The target is the autoproteolytic subunit of bacterial translesion error-prone DNA polymerase V.

Target sequence: MIPYEIEDNLSTENWMVGDVKAGFPSPAEDIHEKLDLIKLLVRNPASTFFFRIDGVSMVDAAMDEGDIIIVDRSIEPYNGCLAVCFIDGGYTVKRVEIHGKELHLLPANESNRSYKPIIVTPDNQFMVWGLVTYVIKKV

Starting nanobody, numbered sequentially rather than by an antibody scheme: DVQLQESGGGLVQAGGSLRLSCAASGSSIRYFTVGWWRQAPGKEREFVARIFLSWFTQLADSVKGRFTISIDSAENTLALQMNRLKPEDTAVYYCFAFNGRKYWGQGTQVTVSS

Here is the predicted structure of the unmutated complex.
Amino acid sequence: MIPYEIEDNLSTENWMVGDVKAGFPSPAEDIHEKLDLIKLLVRNPASTFFFRIDGVSMVDAAMDEGDIIIVDRSIEPYNGCLAVCFIDGGYTVKRVEIHGKELHLLPANESNRSYKPIIVTPDNQFMVWGLVTYVIKKV
Amino acid sequence: DVQLQESGGGLVQAGGSLRLSCAASGSSIRYFTVGWWRQAPGKEREFVARIFLSWFTQLADSVKGRFTISIDSAENTLALQMNRLKPEDTAVYYCFAFNGRKYWGQGTQVTVSS
Repeated sequence: MIPYEIEDNLSTENWMVGDVKAGFPSPAEDIHEKLDLIKLLVRNPASTFFFRIDGVSMVDAAMDEGDIIIVDRSIEPYNGCLAVCFIDGGYTVKRVEIHGKELHLLPANESNRSYKPIIVTPDNQFMVWGLVTYVIKKV
Repeated sequence: DVQLQESGGGLVQAGGSLRLSCAASGSSIRYFTVGWWRQAPGKEREFVARIFLSWFTQLADSVKGRFTISIDSAENTLALQMNRLKPEDTAVYYCFAFNGRKYWGQGTQVTVSS
């Protein structure tokens, strides 16, 4: 599923109304910003890809099954990044951490300890495919 | 697809140094995990080094402290600096790239004489 097509010819000028802080609207004129959602979310179109989350291993990183993630392949990986990784024939979403001389792929699901860290060894076919920049949740 | 071409192999005395280079063409190296493997006569191909973050590398235990892997994204090249070479390092060295599919260079011979 690719939601990108809805932006090319429609009025995407949605308004950022502001924060609700004290239960009363601001009595002064609010500054409303025009919002182009695709320009906000897709900074490098040629390197940006969308994935649908399949599974629950990353729920503590706010990624639930059925969510759409936005992935940018132009961003350099860094310690602690959330990334789509390719490992041993499959794609997976993990937090990538460096622990001394080891590279760890961490799940984020405290309630299900069957999801275990993966330590990347020379025997693994491994690649950090691209970095997660946004999660789009359906309600 | 990527094509890989190694260079820099040769004959060197034990204790010496050698620098291997791998030029990639057809695709940017940034889209691959890249590294070096080697194969000595009568042995299986073995892992030497790879790099898959801008600053994270893995090295085989037998070469730690002696070999350094580096990448030049602007020149689309991969390098292996080999110091304090031993006769046991004698092998054909292969440049390797991975993006879900494996790509190998043709290999370059490194011979370390005692």

Every structure and binding effect described here is computed, and none has been measured.

What happens when the binder's Arg50, in CDR2, is mutated to glutamine? Result: Arg50Gln comes out far behind the starting design in the prediction. Arg50 hydrogen-bonds to the backbone of the target's Thr121 and Asn124 and rests against Pro122. With glutamine, the binder has no reliable modelled placement. The shorter, neutral side chain probably cannot bridge this loop as arginine does.

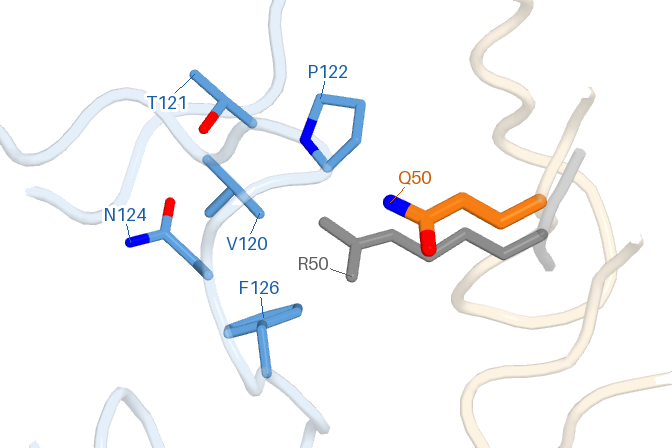
Arg50Gln beside the target's Thr121, Pro122 and Asn124, with the old side chain gray, the new one orange and target residues blue. In every panel, a dashed line is a polar contact in that particular model; the text goes by what most predictions agree on, which may be fewer bonds.

How does Trp55Ile, also in CDR2, fare? Result: it is predicted to be severely damaging. The tryptophan lies against the target's Ile98, while the mutant's position is too uncertain to assign contacts. Isoleucine is also hydrophobic, but its branched shape may fit this version of the loop poorly.

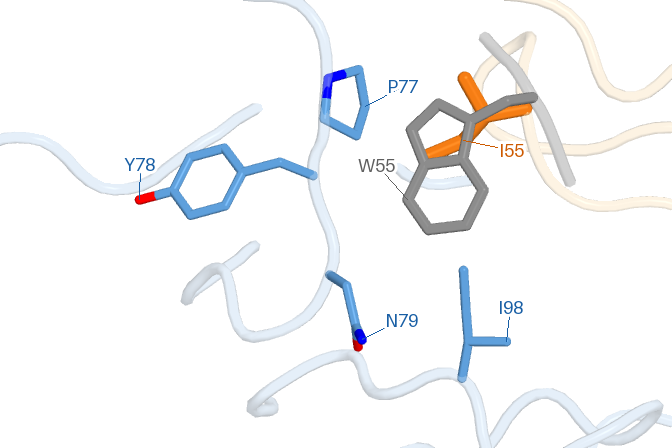
Trp55Ile with the target's Pro77, Tyr78 and Ile98.

What does adding a hydroxyl in CDR2, through Phe52Tyr, do? Result: the design falls far behind in the prediction. Phe52 sits on the target's Leu103 and Phe126, a hydrophobic patch formed by strand residues. The tyrosine variant finds no convincing pose, perhaps because the hydroxyl adds length and polarity where there is little room for either.

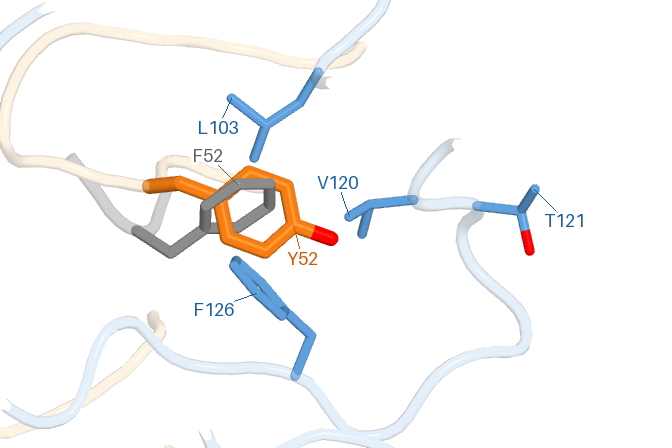
Phe52Tyr with the target's Leu103 and Phe126.

And Phe52Arg, at the same position? Result: this mutation is predicted to be damaging, though less severely. Again the binding geometry is unresolved. Burying a charge against the target's Leu103 and Phe126 is likely to be costly. The starting design remains the running best.

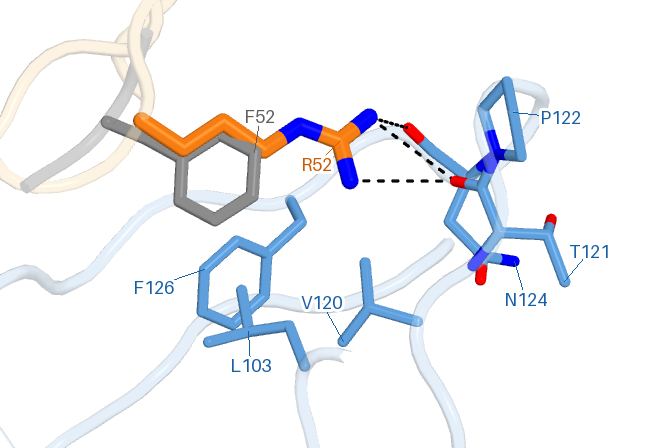
Phe52Arg with the target's Leu103, Val120 and Phe126.

What about Phe52Leu? Result: it comes out far ahead in the prediction and becomes the running best. Leucine keeps the contact with the target's Phe126 but gives up Leu103. Nearby, the binder's Leu53 now reaches Val96, and its Trp55 gains packing against Glu76 and a hydrogen bond to the Pro77 backbone. A smaller hydrophobic residue seems to let the rest of CDR2 settle against the target.

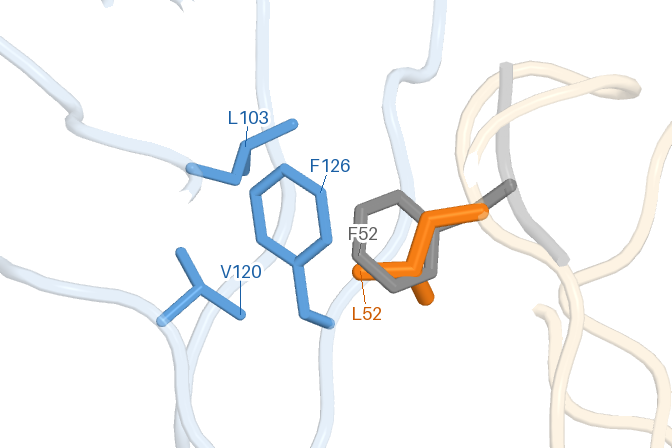
Phe52Leu with the target's Leu103, Val120 and Phe126.

With Leu52 in place, what does Trp55Asp do? Result: the mutation is predicted to be advantageous and joins the running best. The tryptophan's contacts with the target's Glu76, Pro77 and Tyr78 disappear, and aspartate only grazes Ile98. However, the binder's Leu53 shifts onto Ile98 and off Val128, and its Ser54 hydrogen-bonds to Glu76, although Arg50 loses its packing against Pro122. Removing the large ring may give its neighbours room, so a residue with extensive contacts is not necessarily the best choice.

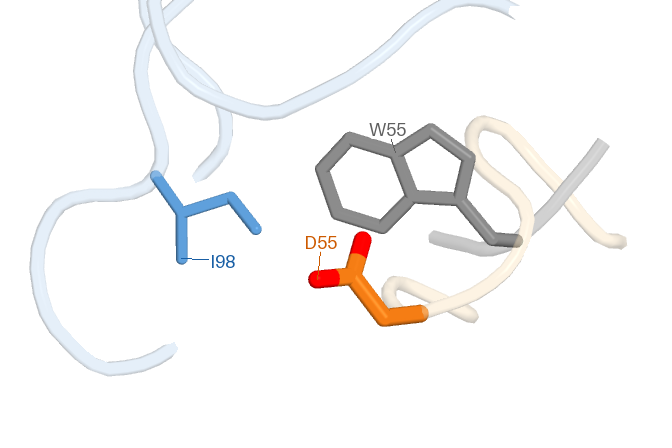
Trp55Asp near the target's Ile98, with the old binder overlaid on the new pose.

How does CDR3 respond to Gly100Pro? Result: it is predicted to be tolerated, with essentially no change, and is not carried forward. Proline packs against the target's Phe86, which glycine only brushes. The binder's Thr33 gains contact with Met127 while its Lys102 loses Gln125, so the gains and losses may cancel.

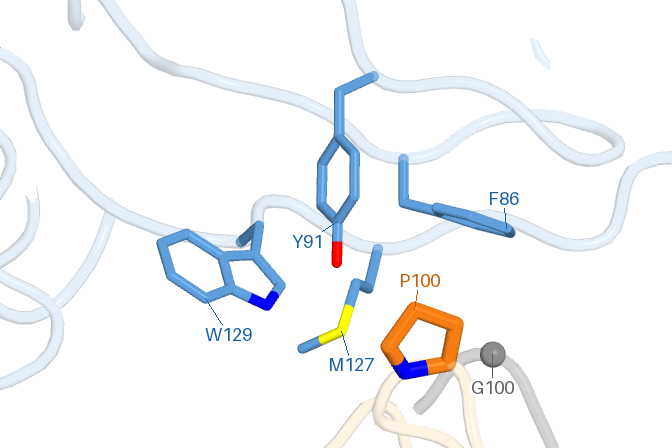
Gly100Pro with the target's Phe86, Met127 and Trp129.

What follows from Thr33Ile, in CDR1? Result: the variant lands far behind the running best in the prediction. Thr33 hydrogen-bonds to the backbone of the target's Phe126. Isoleucine has no hydroxyl and instead leans on Met127, and the binder's Arg30 also loses its packing against Ser74. Hydrophobic contact appears to be a poor substitute for a hydrogen bond to this strand.

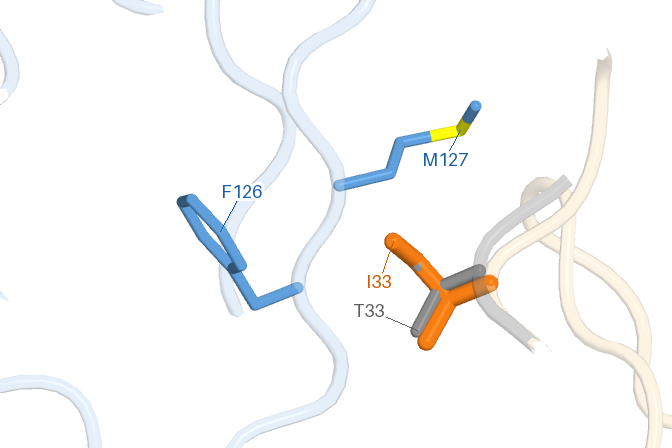
Thr33Ile with the target's Phe126 and Met127.

The next step spans all three CDRs: how do Tyr31Phe, Leu52Ile, Phe56Leu and Arg101Glu fare together? Result: the set is predicted to be strongly damaging. Phe31 trades the target's Arg73 for Ser74, Ile75 and Glu76, and the binder's Arg30 leaves Ser74 for a salt bridge with Glu76. Ile52 touches Leu103 and Phe126, as Leu52 does in the running best. Leu56 loses the target's Glu102, and Leu53 swaps Val96 for Val128. The binder's position 101 makes no lasting contact either way. No single mutation can be blamed from this step.

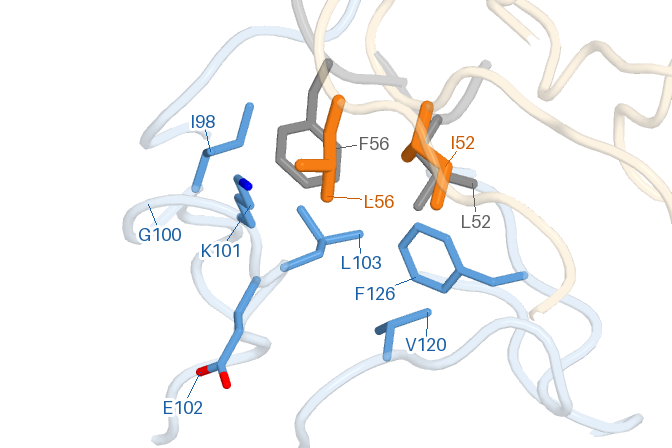
Phe56Leu and Leu52Ile with the target's Ile98, Glu102, Leu103 and Phe126.

What about combining Tyr31Leu, Phe32Met, Leu52Met and Gly100Pro? Result: this design comes out ahead in the prediction, and all four mutations enter the running best. Leu31 moves from the target's Arg73 to Ser74 and Glu76. Met32, like the phenylalanine before it, only skims Met127, and Met52 maintains contact with Leu103 and Phe126. Pro100 nestles against Phe86, Met127 and Trp129, a nonpolar surface suited to its ring.

Elsewhere in the binder, Arg30 exchanges Ser74 for a salt bridge with Glu76, Arg50 regains Pro122, and Ser54 loses its bond to Glu76. Gly100Pro alone made no predicted difference earlier, so the credit belongs to the combination.

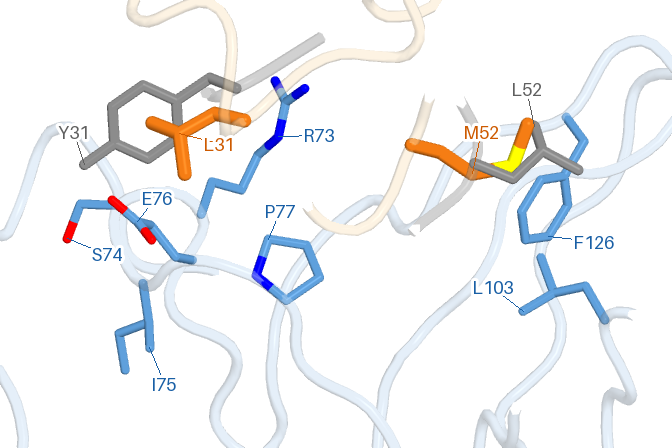
Tyr31Leu and Leu52Met with the target's Arg73, Ser74, Glu76, Leu103 and Phe126, the old binder overlaid on the new pose.

From there, what do Leu31Phe, Met52Ile, Phe56Leu and Pro100Gly do? Result: they put the design far behind in the prediction. No dependable pose emerges to show what becomes of the old contacts, including Pro100's with the target's Phe86, Met127 and Trp129. Phe31, Ile52 and Leu56 also appeared in the earlier losing combination, which casts suspicion on that group without singling out a member.

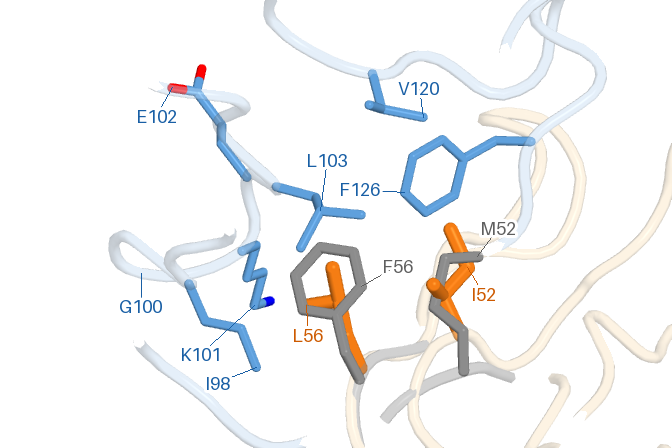
Phe56Leu and Met52Ile with the target's Ile98, Glu102, Leu103 and Phe126.

How does Phe56Leu behave by itself in CDR2? Result: it is predicted to be damaging. The phenylalanine spreads across the target's Ile98, Lys101, Glu102 and Leu103, and leucine keeps all of these except Glu102. A broad, flat ring probably covers this surface better. The mutation may account for part of the deficit in the combinations that contain it.

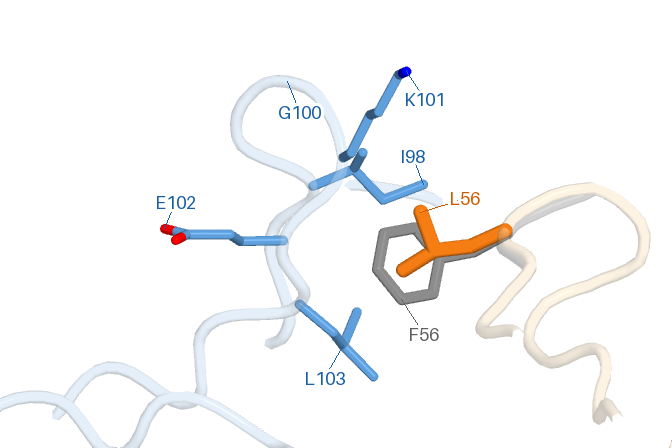
Phe56Leu with the target's Ile98, Lys101, Glu102 and Leu103.

What happens with Leu31Gln, Thr33Ile, Leu53Pro and Phe56Leu in one step? Result: the prediction places this variant far behind. Its placement is uncertain, so new contacts cannot be read. Thr33Ile and Phe56Leu have each lost ground alone. Proline may also distort CDR2 while removing a leucine that touches the target's Pro77, Tyr78, Val96, Ile98 and Leu103, but neither it nor Gln31 is tested separately.

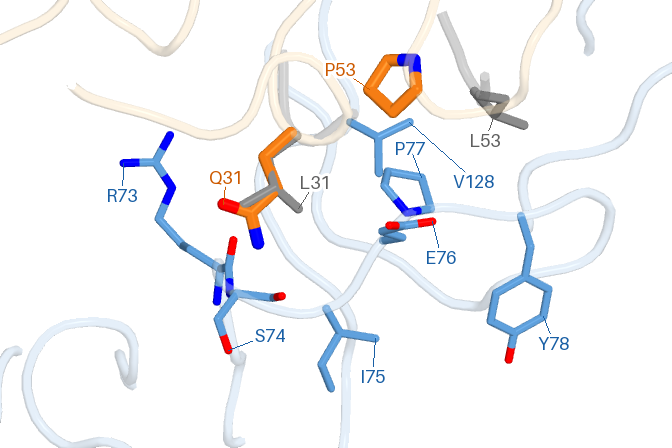
Leu53Pro and Leu31Gln with the target's Ser74, Glu76, Pro77 and Tyr78, the variant overlaid on the earlier design's pose.

And Leu31Phe, Thr33Ser, Arg50Gly and Phe56Leu? Result: together they are predicted to be heavily damaging. This variant also lacks a trustworthy pose. Glycine has no side chain to reproduce Arg50's bonds to the target's Thr121 and Asn124, a plausible cost on top of Phe56Leu. Serine retains a hydroxyl, but this step cannot show whether it could stand in for Thr33.

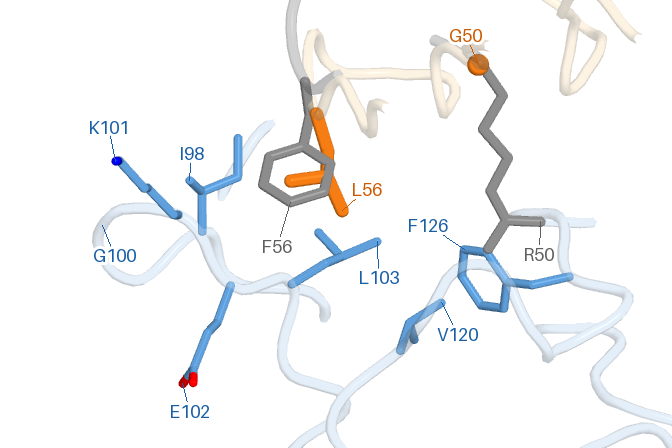
Phe56Leu and Arg50Gly with the target's Ile98, Leu103, Val120 and Phe126, the variant overlaid on the earlier design's pose.

What is the effect of Arg30Tyr, in CDR1? Result: it finishes about level in the prediction, and the running best keeps arginine. Tyrosine still lies against the target's Glu76 but cannot form the salt bridge. The binder's Ser54 regains its hydrogen bond to Glu76, while Leu31 loses contact with it. The salt bridge seems dispensable, perhaps because Glu76 has another partner available.

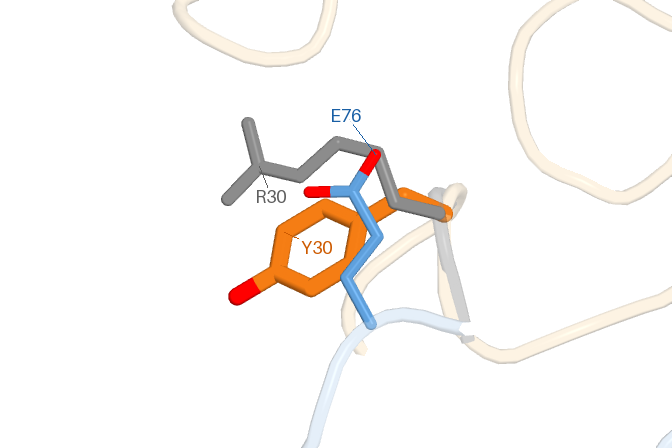
Arg30Tyr with the target's Glu76.

How do Asp55Trp in CDR2 and Asn99Asp, Pro100Gly and Lys102Asn in CDR3 fare together? Result: the design drops far behind in the prediction. Trp55 packs against the target's Ile98, and Asn102 gains a hydrogen bond to Gln125. However, Asp99 loses asparagine's hydrogen bond to the target's Arg73 despite the complementary charge, and Gly100 only brushes Phe86 and Met127. CDR1 also shifts, with Leu31 leaving Ser74 and Glu76 for Arg73. The weakened CDR3 contacts and the returning tryptophan are both plausible causes, and this step cannot separate them.

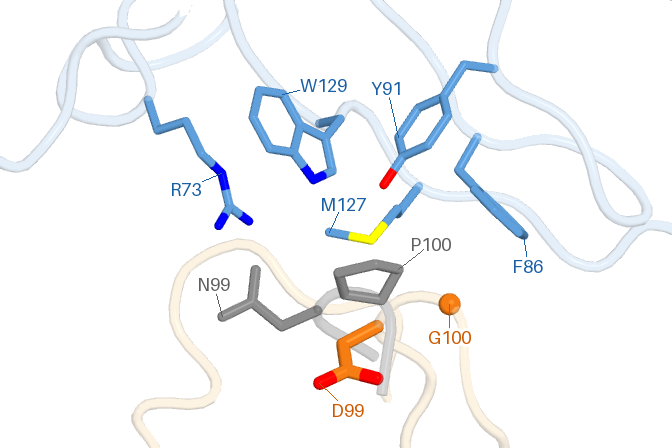
Pro100Gly and Asn99Asp with the target's Arg73, Phe86, Met127 and Trp129.

What does Asp55Ala do? Result: it is predicted to be tolerated, with no clear gain or loss, so aspartate stays. Alanine gives up the faint contact with the target's Ile98, and the binder's Ser54 hydrogen-bonds to Glu76. This suggests that the earlier benefit of Trp55Asp comes from shedding bulk rather than adding charge.

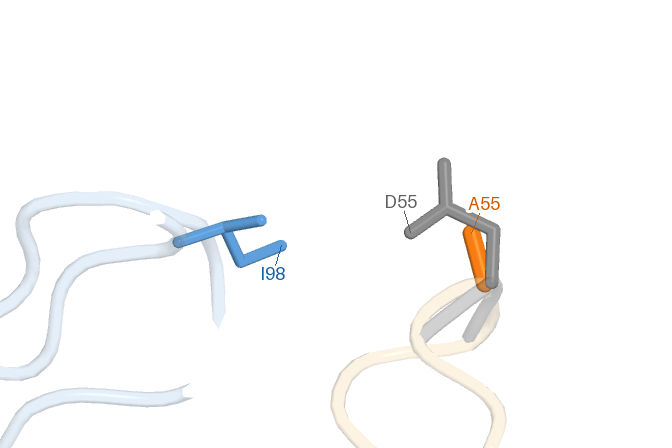
Asp55Ala with the target's Ile98.

The best design overall carries Tyr31Leu, Phe32Met, Phe52Met, Trp55Asp and Gly100Pro. It comes out far ahead of the start in the prediction, with a confidently modelled interface.

Final sequence: DVQLQESGGGLVQAGGSLRLSCAASGSSIRLMTVGWWRQAPGKEREFVARIMLSDFTQLADSVKGRFTISIDSAENTLALQMNRLKPEDTAVYYCFAFNPRKYWGQGTQVTVSS

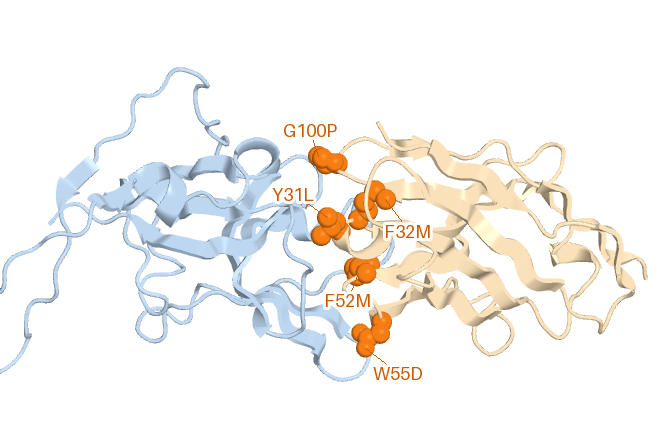
The final complex, with the target pale blue, the binder pale orange and side chains that differ from the start as orange spheres.

Against this target, the predictions favor hydrogen bonds to exposed backbone surrounded by well-fitted hydrophobic side chains. The binder's Arg50 anchors the target's Thr121 and Asn124, and Thr33 anchors Phe126. Over the target's Leu103 and Phe126, position 52 does best with leucine or, in combination, methionine, while position 56 prefers an aromatic ring across Ile98, Lys101, Glu102 and Leu103. The binder's Leu53 and Phe98 supply broad nonpolar contact, and Phe47, Gln58, Asn99 and Pro100 round out the interface, though individual benefits are not established for these residues.

Position 55 favors a small side chain, charged or not, and position 30 accepts arginine or tyrosine. The predictions argue against shortening Arg50, replacing Thr33 with isoleucine, putting tyrosine or arginine at 52, shrinking Phe56 to leucine, or placing a bulky hydrophobic residue at 55.